The target is a protease complex subunit PrcB family protein from a Rhodospirillaceae bacterium.

Target sequence: MAEPVGTSPQVAQATPMTGPVPRIDDRFTWSGQQSAAFNDMFVTAREERGWRLLWQLVGEDPPGPLPEEAMAVAVFLGARPTAGYQVTITDVLESPDEITVQYRETPPAPGATTAQILTAPYVVELVPLSSLPVSFDTDG

Starting nanobody (VHH), numbered sequentially along the chain: QVQLVESGGGLVQAEGSLRLSCLVSGDLINVYLMGWYRQAPGKQREFVARIDKGGDTKYADSVRGRFTISKDNSKKTLYLQMGSLQPEDTAVYYCRLDDFIQYWGQGTQVTVSS

In silico complex, binder last:
């Protein structure tokens, strides 16, 4: 089971990654509630083999080859008891020592009618390629 | 089904030494880095040491010169040699491995008494 690293002083000194965001067909992020992976996990794919395996976890064909000079970061929340749970990447920050991916889980609105099925929310995002370690932190 | 199993923790007197091991099992794709983190009671988990694919190491300032990270690829084992231990090193120590998926071990307790 993957567990996110908590907020540290190094994150407070981090700035958004600079440079153009890599894209496939003008998209750089994909999300959904029905991935094929029901365990919580954090994924970083820096090359084509990892990119293809990432999309196997999603349960869909890749949208295209991994762009040059790109890597993918992904958050899989694991199983949730109903529809309506979402996960988003809210920021991707760089410090001299690490890349920090901040993410947020949003539960269904209070009182919402949701399908009573198991779901597995996910988010995938392209960022500029980096050799720095990637940490995953919740922002709230 | 990758698993990381830490061992080597325990109770030790101040100025003592311990060697932690992290045995890695399962099929890995392309290990990018391995590292050690620790969490003392009531505190956030903090970085201790890491070793990347090329063998380059990095240490937290609080342990530099006292701790040494190493790996033995033939034994699929990551090590942390801890010397000059102090009570403030008391924590649960976790092994981390970044393959395609980021993996964590269950942790091993290190307690340093004065």
């Amino acid at each position: 089971m993957a567990e996110p690293v908590g907020t540290s002083p190094q994150v407070a000194q981090a700035t958004p990654m600079t440079g153009p965001v890599p894209r496939i067909d003008d998209r750089f992020t994909w999300s959904g509630q029905q991935s094929a992976a029901f365990n919580d996990m954090f994924v970083t794919a820096r090359e084509e083999r990892g990119w293809r395996l990432l999309w196997q976890l999603v349960g869909e064909d890749p949208p295209g080859p991994l762009p040059e000079e790109a890597m993918a970061v992904a958050v899989f929340l694991g199983a949730r008891p109903t529809a309506g749970y979402q996960v988003t990447i809210t920021d991707v920050l760089e410090s001299p020592d690490e890349i920090t991916v901040q993410y947020r889980e949003t539960p269904p609105a209070p009182g919402a009618t949701t399908a009573q099925i198991l779901t597995a929310p996910y988010v995938v995002e392209l960022v500029p390629l980096s050799s720095l370690p990637v940490s995953f932190d919740t922002d709230g | 089904q990758v698993q990381l199993v830490e061992s080597g923790g325990g109770l030790v007197q101040a100025e003592g030494s311990l060697r932690l091991s992290c045995l890695v099992s399962g099929d890995l794709i392309n290990v990018y880095l391995m590292g050690w983190y620790r969490q003392a009671p009531g505190k956030q988990r903090e970085f201790v040491a890491r070793i990347d694919k090329g063998g380059d190491t990095k240490y937290a300032d609080s342990v530099r010169g006292r701790f040494t990270i190493s790996k033995d690829n033939s034994k699929k084992t990551l090590y942390l040699q801890m010397g000059s231990l102090q009570p403030e090193d008391t924590a649960v120590y976790y092994c981390r491995l970044d393959d395609f998926i980021q993996y964590w071990g269950q942790g091993t307790q290190v307690t340093v008494s004065s």

All structures and changes in binding described here are computed predictions, not measurements.

## Round 1: Leu33→Phe

As far as binding the target goes, Leu33→Phe is predicted to be beneficial. In the starting design, Leu33 of CDR1 rests against Pro133 in a target loop. Phenylalanine keeps that contact and also reaches the target's Leu132, and the binder's pose shifts. A flat aromatic ring suits proline and leucine neighbors, so the gain probably comes from covering more of this nonpolar patch. The variant becomes the baseline.

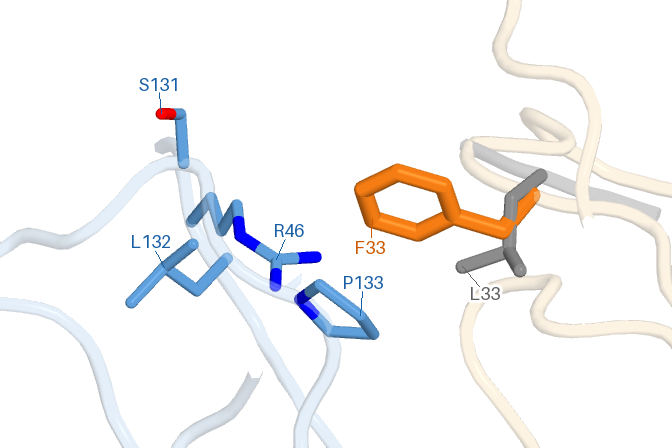
Leu33→Phe beside target Arg46, Ser131, Leu132 and Pro133, with the old side chain in gray, the new one in orange and target residues in blue. Only one of the repeated predictions is pictured each time, with dashes for its possible hydrogen bonds; the text counts only contacts that most of the models share.

## Round 2: Phe100→Leu

Once Phe100→Leu is made, the binder is expected to grip the target more tightly than the baseline does. Phe100, in CDR3, lies between the target's strand residue Val43 and its helix residues Gly50, Leu53, Leu54 and Leu57. Leucine gives up Leu54 and Leu57, gains Ala45 and keeps the backbone hydrogen bond to target Thr44. The pose shifts again. The smaller, still hydrophobic side chain may let the loop sit more comfortably against the strand. Leu100 joins Phe33 in the baseline.

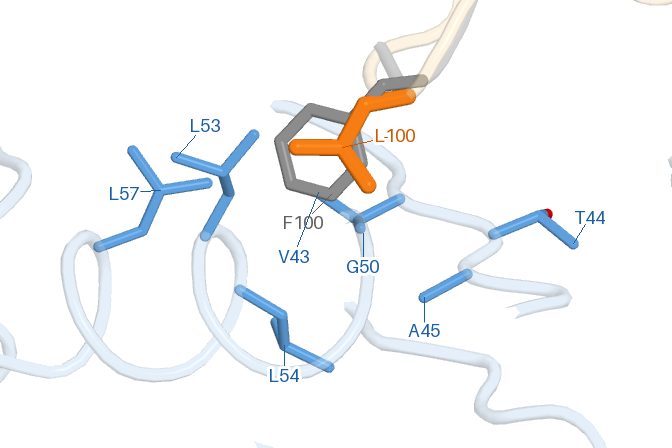
Phe100→Leu among target Val43, Thr44, Ala45, Gly50, Leu53, Leu54 and Leu57.

## Round 3: Ile29→Trp/Arg96→Ile

The predicted effect of Ile29→Trp/Arg96→Ile on binding is strongly negative. In the baseline, Ile29 of CDR1 lies against Arg49 and Leu53 on the target helix, while Arg96 of CDR3 hydrogen-bonds to target Ser135 and the backbone of Val134. The variant cannot be placed reliably on the target, so its contacts are unknown. An isoleucine side chain cannot form the arginine's bonds, and tryptophan may crowd the helix, but the two effects cannot be separated. Neither mutation is kept.

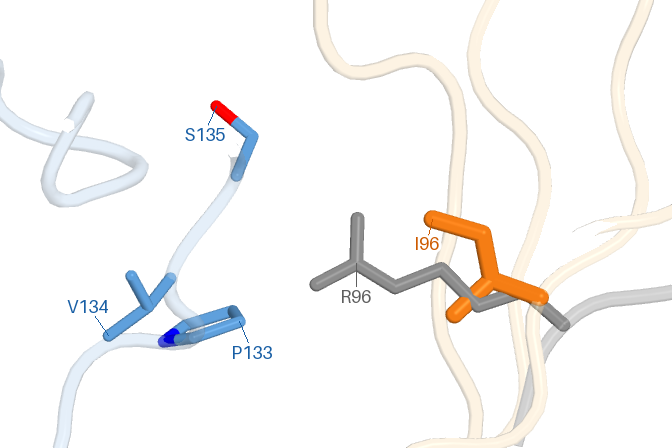
Arg96→Ile near target Pro133, Val134 and Ser135.

## Round 4: Leu100→Lys/Gln102→Trp

Against the target, the Leu100→Lys/Gln102→Trp form is predicted to perform far worse than the baseline. No dependable binding arrangement emerges. Lysine brings a charge to the nonpolar site that Leu100 fills. Gln102, also in CDR3, pairs its backbone with target Phe42 and hydrogen-bonds to the backbone of Val134, an arrangement that a bulky indole could disturb. Either change could be responsible, and both are dropped.

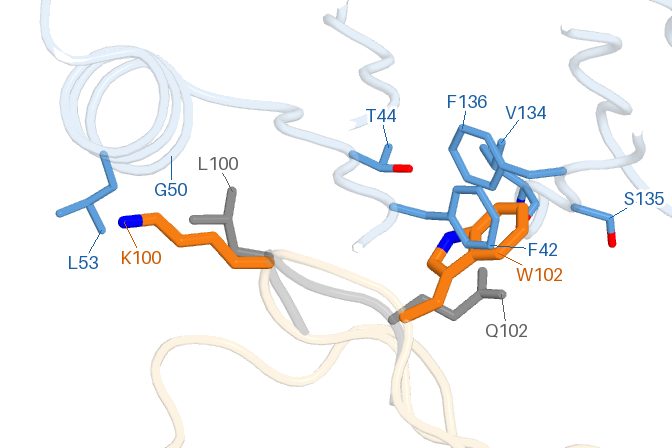
Leu100→Lys/Gln102→Trp laid onto the earlier design's pose, with target Phe42, Thr44, Gly50, Leu53 and Val134 to Phe136.

## Round 5: Asp98→Val

The modelled effect of Asp98→Val on binding is highly detrimental. Asp98, in CDR3, only grazes the target's Pro133 and Val134, yet the valine variant has no trustworthy pose. Such faint contacts do not explain so large a loss. One possibility is that the aspartate helps shape CDR3 or holds a nearby binder arginine in position, which valine could not do. Asp98 stays.

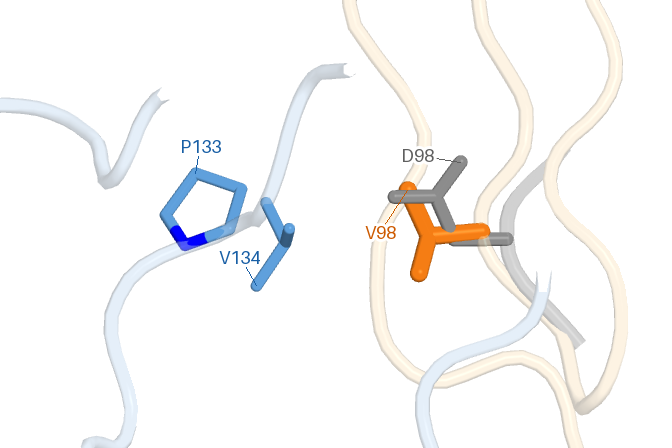
Asp98→Val next to target Pro133 and Val134.

## Round 6: Tyr32→Leu/Arg96→Ser

For predicted binding, Tyr32→Leu/Arg96→Ser is severely detrimental. Tyr32 of CDR1 leans on the target's Arg46 in the baseline, and the variant's position on the target is too uncertain to show what leucine does there. Serine is probably too short to reach target Val134 and Ser135 as Arg96 does. As in round 3, removing Arg96 accompanies a large loss, which suggests that it matters, although a second mutation is present in both cases. The baseline is unchanged.

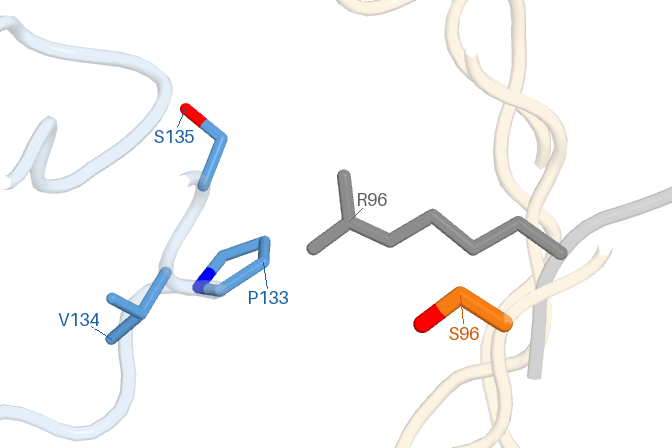
Arg96→Ser near target Pro133, Val134 and Ser135.

## Round 7: Phe33→Trp

With Phe33→Trp in place, the binder is expected to hold the target much more loosely than the baseline does. Tryptophan still meets the target's Pro133 but loses the Leu132 contact gained in round 1. That alone seems insufficient to explain the size of the drop. The fused rings may be too wide to lie along the loop as a single ring does. Phe33 is retained.

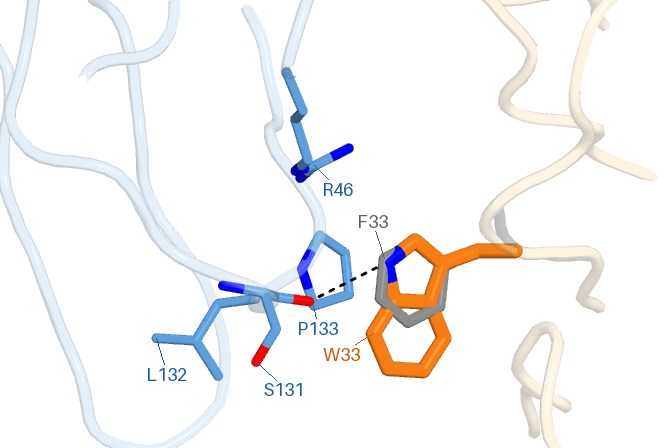
Phe33→Trp beside target Arg46, Ser131, Leu132 and Pro133.

## Round 8: Phe33→Glu/Leu100→Val

The computed effect of Phe33→Glu/Leu100→Val on binding is strongly negative. The prediction settles on no reliable complex. Glutamate replaces the ring that covers target Leu132 and Pro133 with a carboxylate, which is costly to bury. Valine remains hydrophobic, but it is shorter than leucine and may underfill the space between target Val43 and Leu53. The share of each mutation in the loss is unknown, and neither is carried forward.

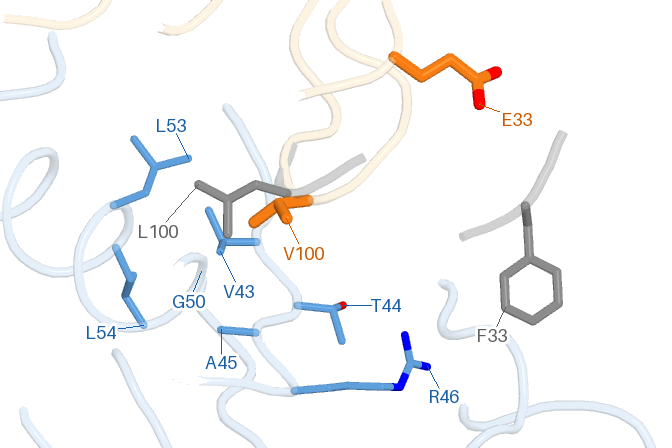
Phe33→Glu/Leu100→Val, with target Val43 to Arg46, Gly50, Leu53 and Leu54.

## Round 9: Ile29→Tyr

The Ile29→Tyr form is predicted to bind on a par with the baseline. Tyrosine preserves the isoleucine's contacts with target Arg49 and Leu53, extends to Glu47 and Gly50, and hydrogen-bonds to Glu47 and the Gly50 backbone. These additions bring no clear advantage, perhaps because the new bonds merely replace bonds to water. The site evidently has room for a ring, but the baseline keeps Ile29.

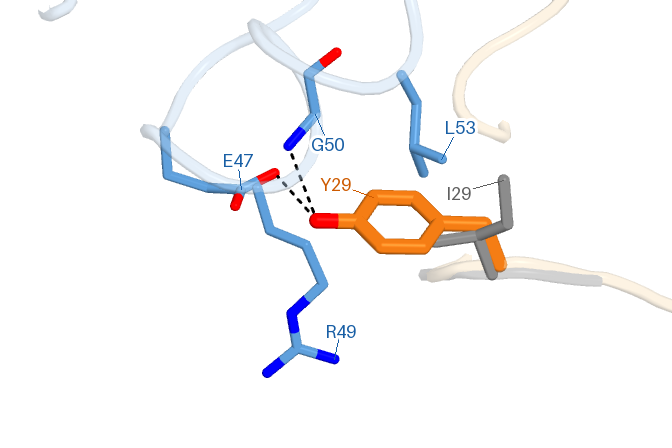
Ile29→Tyr with target Glu47, Arg49, Gly50 and Leu53.

## Round 10: Ile29→Arg

The effect of Ile29→Arg on modelled binding is very unfavorable. Whereas isoleucine sits against the target helix, arginine makes no lasting contact with the target. The pose shifts, and the binder's Phe33 loses its contact with target Leu132. Repulsion from the target's Arg49 is a plausible cause, with consequences that spread along CDR1. The mutation is discarded.

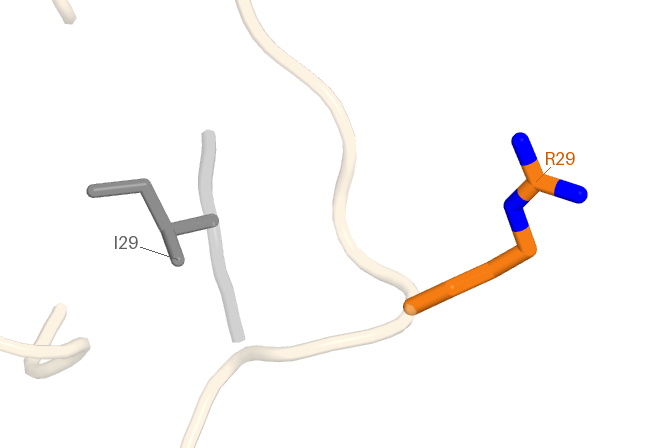
Ile29→Arg with the old binder laid onto the new pose, where no target residue is close enough to be drawn.

## Round 11: Ile29→Leu/Arg50→Tyr

In terms of predicted binding, Ile29→Leu/Arg50→Tyr is detrimental. Leucine touches the same target residues as isoleucine, Arg49 and Leu53. In CDR2, tyrosine keeps the contact that Arg50 makes with target Pro133 but loses the hydrogen bond to the backbone of Asp97, and the pose shifts. That missing bond is a reasonable explanation, though neither mutation is tested alone. Both are set aside.

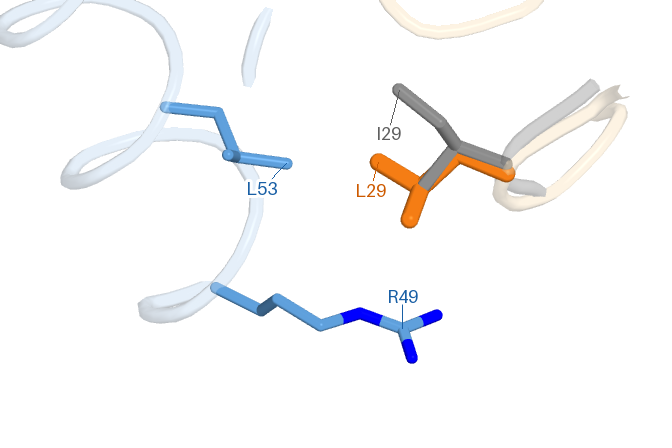
Ile29→Leu against target Arg49 and Leu53.

## Round 12: Phe33→Tyr

After Phe33→Tyr, the binder is expected to grip the target about as tightly as the baseline does. The ring still covers target Leu132 and Pro133, and the added hydroxyl hydrogen-bonds to the backbone of Ser131. The extra bond gives no evident gain. Together with the leucine and tryptophan results, this suggests that a single six-membered ring is what suits the site. Phe33 remains in the baseline.

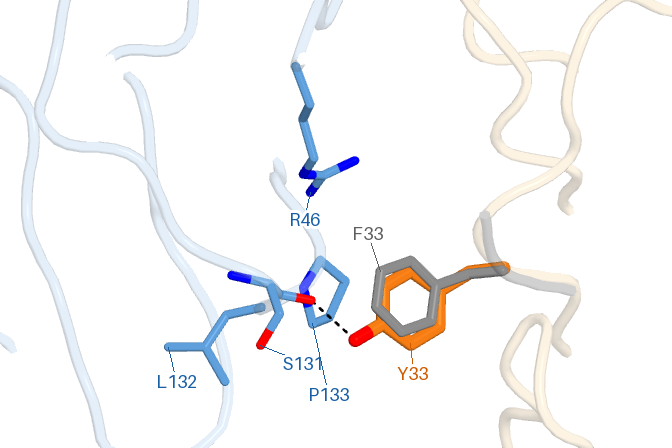
Phe33→Tyr beside target Arg46, Ser131, Leu132 and Pro133.

## Round 13: Tyr32→Lys/Lys53→Asp

The predicted effect of Tyr32→Lys/Lys53→Asp on binding is positive. Tyr32 rests on the target's Arg46, whereas lysine only brushes Arg46 and Ser131. Binder position 53, in CDR2, makes no persistent target contact as either lysine or aspartate. The contacts therefore do not explain the improvement. Longer-range electrostatics or a change in loop conformation could contribute, and neither mutation can be credited separately. Both enter the baseline, alongside Phe33 and Leu100.

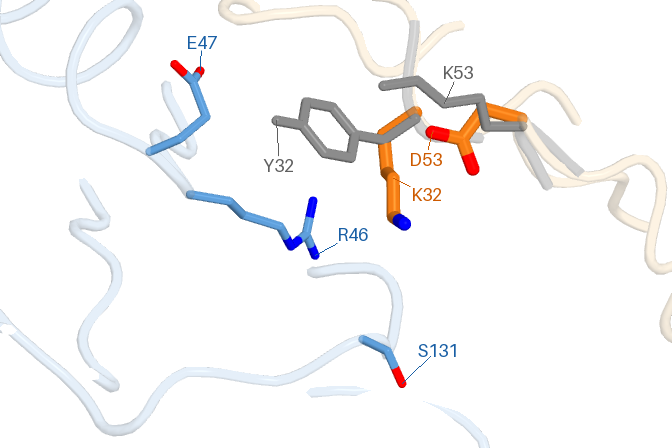
Tyr32→Lys/Lys53→Asp, with target Arg46, Glu47 and Ser131.

## Round 14: Ile29→Arg

On this updated baseline, the Ile29→Arg form is predicted to perform worse. Ile29 now contacts only the target's Leu53. Arginine keeps that contact but places its positive charge close to target Arg49. The loss is less severe than in round 10, yet it points the same way and supports the inference that like charges repel here. Ile29 is retained.

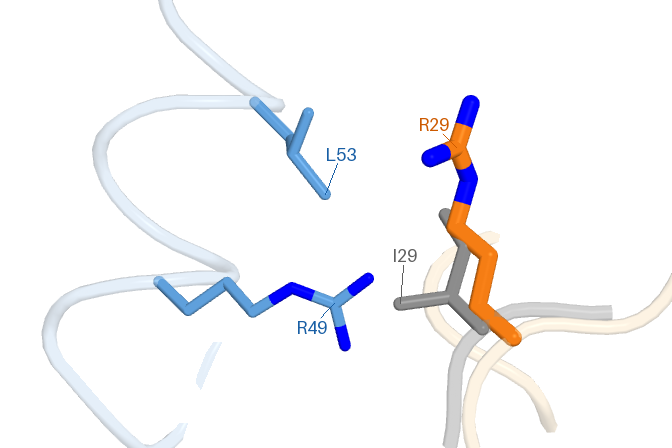
Ile29→Arg near target Arg49 and Leu53.

## Round 15: Leu100→Lys

The computed effect of Leu100→Lys on binding is highly detrimental. Leucine nestles among target Val43, Ala45, Gly50 and Leu53, while the lysine variant cannot be positioned with any certainty. Burying a charged amine among these residues is probably too costly, and may also disrupt the backbone pairing with target Thr44. Lysine alone is enough to cause a large loss, so round 4 says little about Gln102→Trp. Leu100 stays.

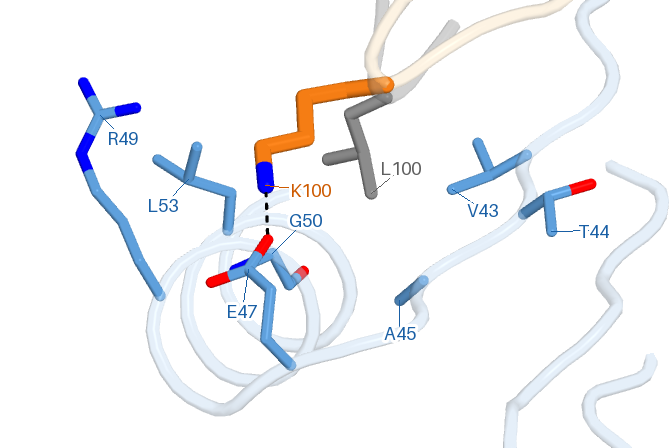
Leu100→Lys among target Val43, Thr44, Ala45, Glu47, Arg49, Gly50 and Leu53.

## The resulting design

The best design overall is the round 13 variant, carrying Tyr32→Lys/Leu33→Phe/Lys53→Asp/Phe100→Leu. It is predicted to bind far better than the starting nanobody, and its interface is modelled with confidence.

Final sequence: QVQLVESGGGLVQAEGSLRLSCLVSGDLINVKFMGWYRQAPGKQREFVARIDDGGDTKYADSVRGRFTISKDNSKKTLYLQMGSLQPEDTAVYYCRLDDLIQYWGQGTQVTVSS

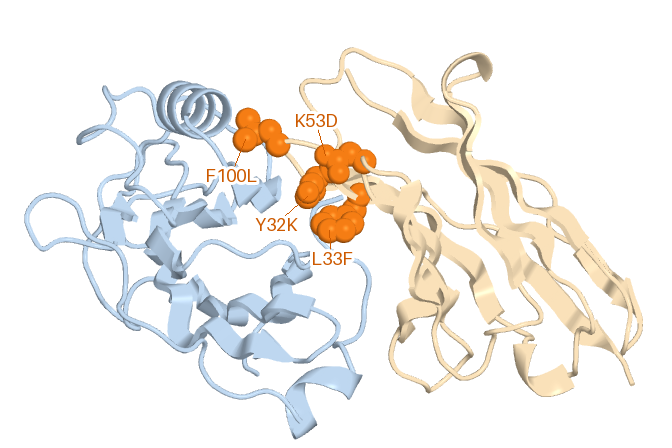
The final complex, with the target in pale blue, the binder in pale orange and the side chains that differ from the start as orange spheres.

## What the predictions favor

The predictions favor a CDR3 that runs along the target's strands. Binder Leu100 and Gln102 pair their backbones with target Thr44 and Phe42, Ile101 covers Met41, and Arg96 and Gln102 hydrogen-bond to the Val134 backbone, with Arg96 also reaching Ser135. Position 100 does best with a medium-sized hydrophobic side chain, leucine outperforming phenylalanine. Asp98 is worth keeping despite its minimal contact, as is Arg96, on less direct evidence.

In CDR1, the predictions favor phenylalanine or tyrosine at position 33, over target Leu132 and Pro133, and an uncharged residue such as isoleucine or tyrosine at position 29, against target Leu53. Lys32 and Asp53 in the binder are supported only as a pair. In CDR2, Arg50 hydrogen-bonds to the backbone of target Asp97, and Lys58 forms a salt bridge with the same residue. Framework residues Gln39, Gln44 and Trp104 meet target Val5, Thr7 and Pro4, respectively, although neither they nor Lys58 are tested by mutation.

The changes to avoid are lysine at binder position 100, arginine at 29, tryptophan at 33 and valine at 98. Added bulk or extra hydrogen bonds do not in themselves improve predicted binding to this target.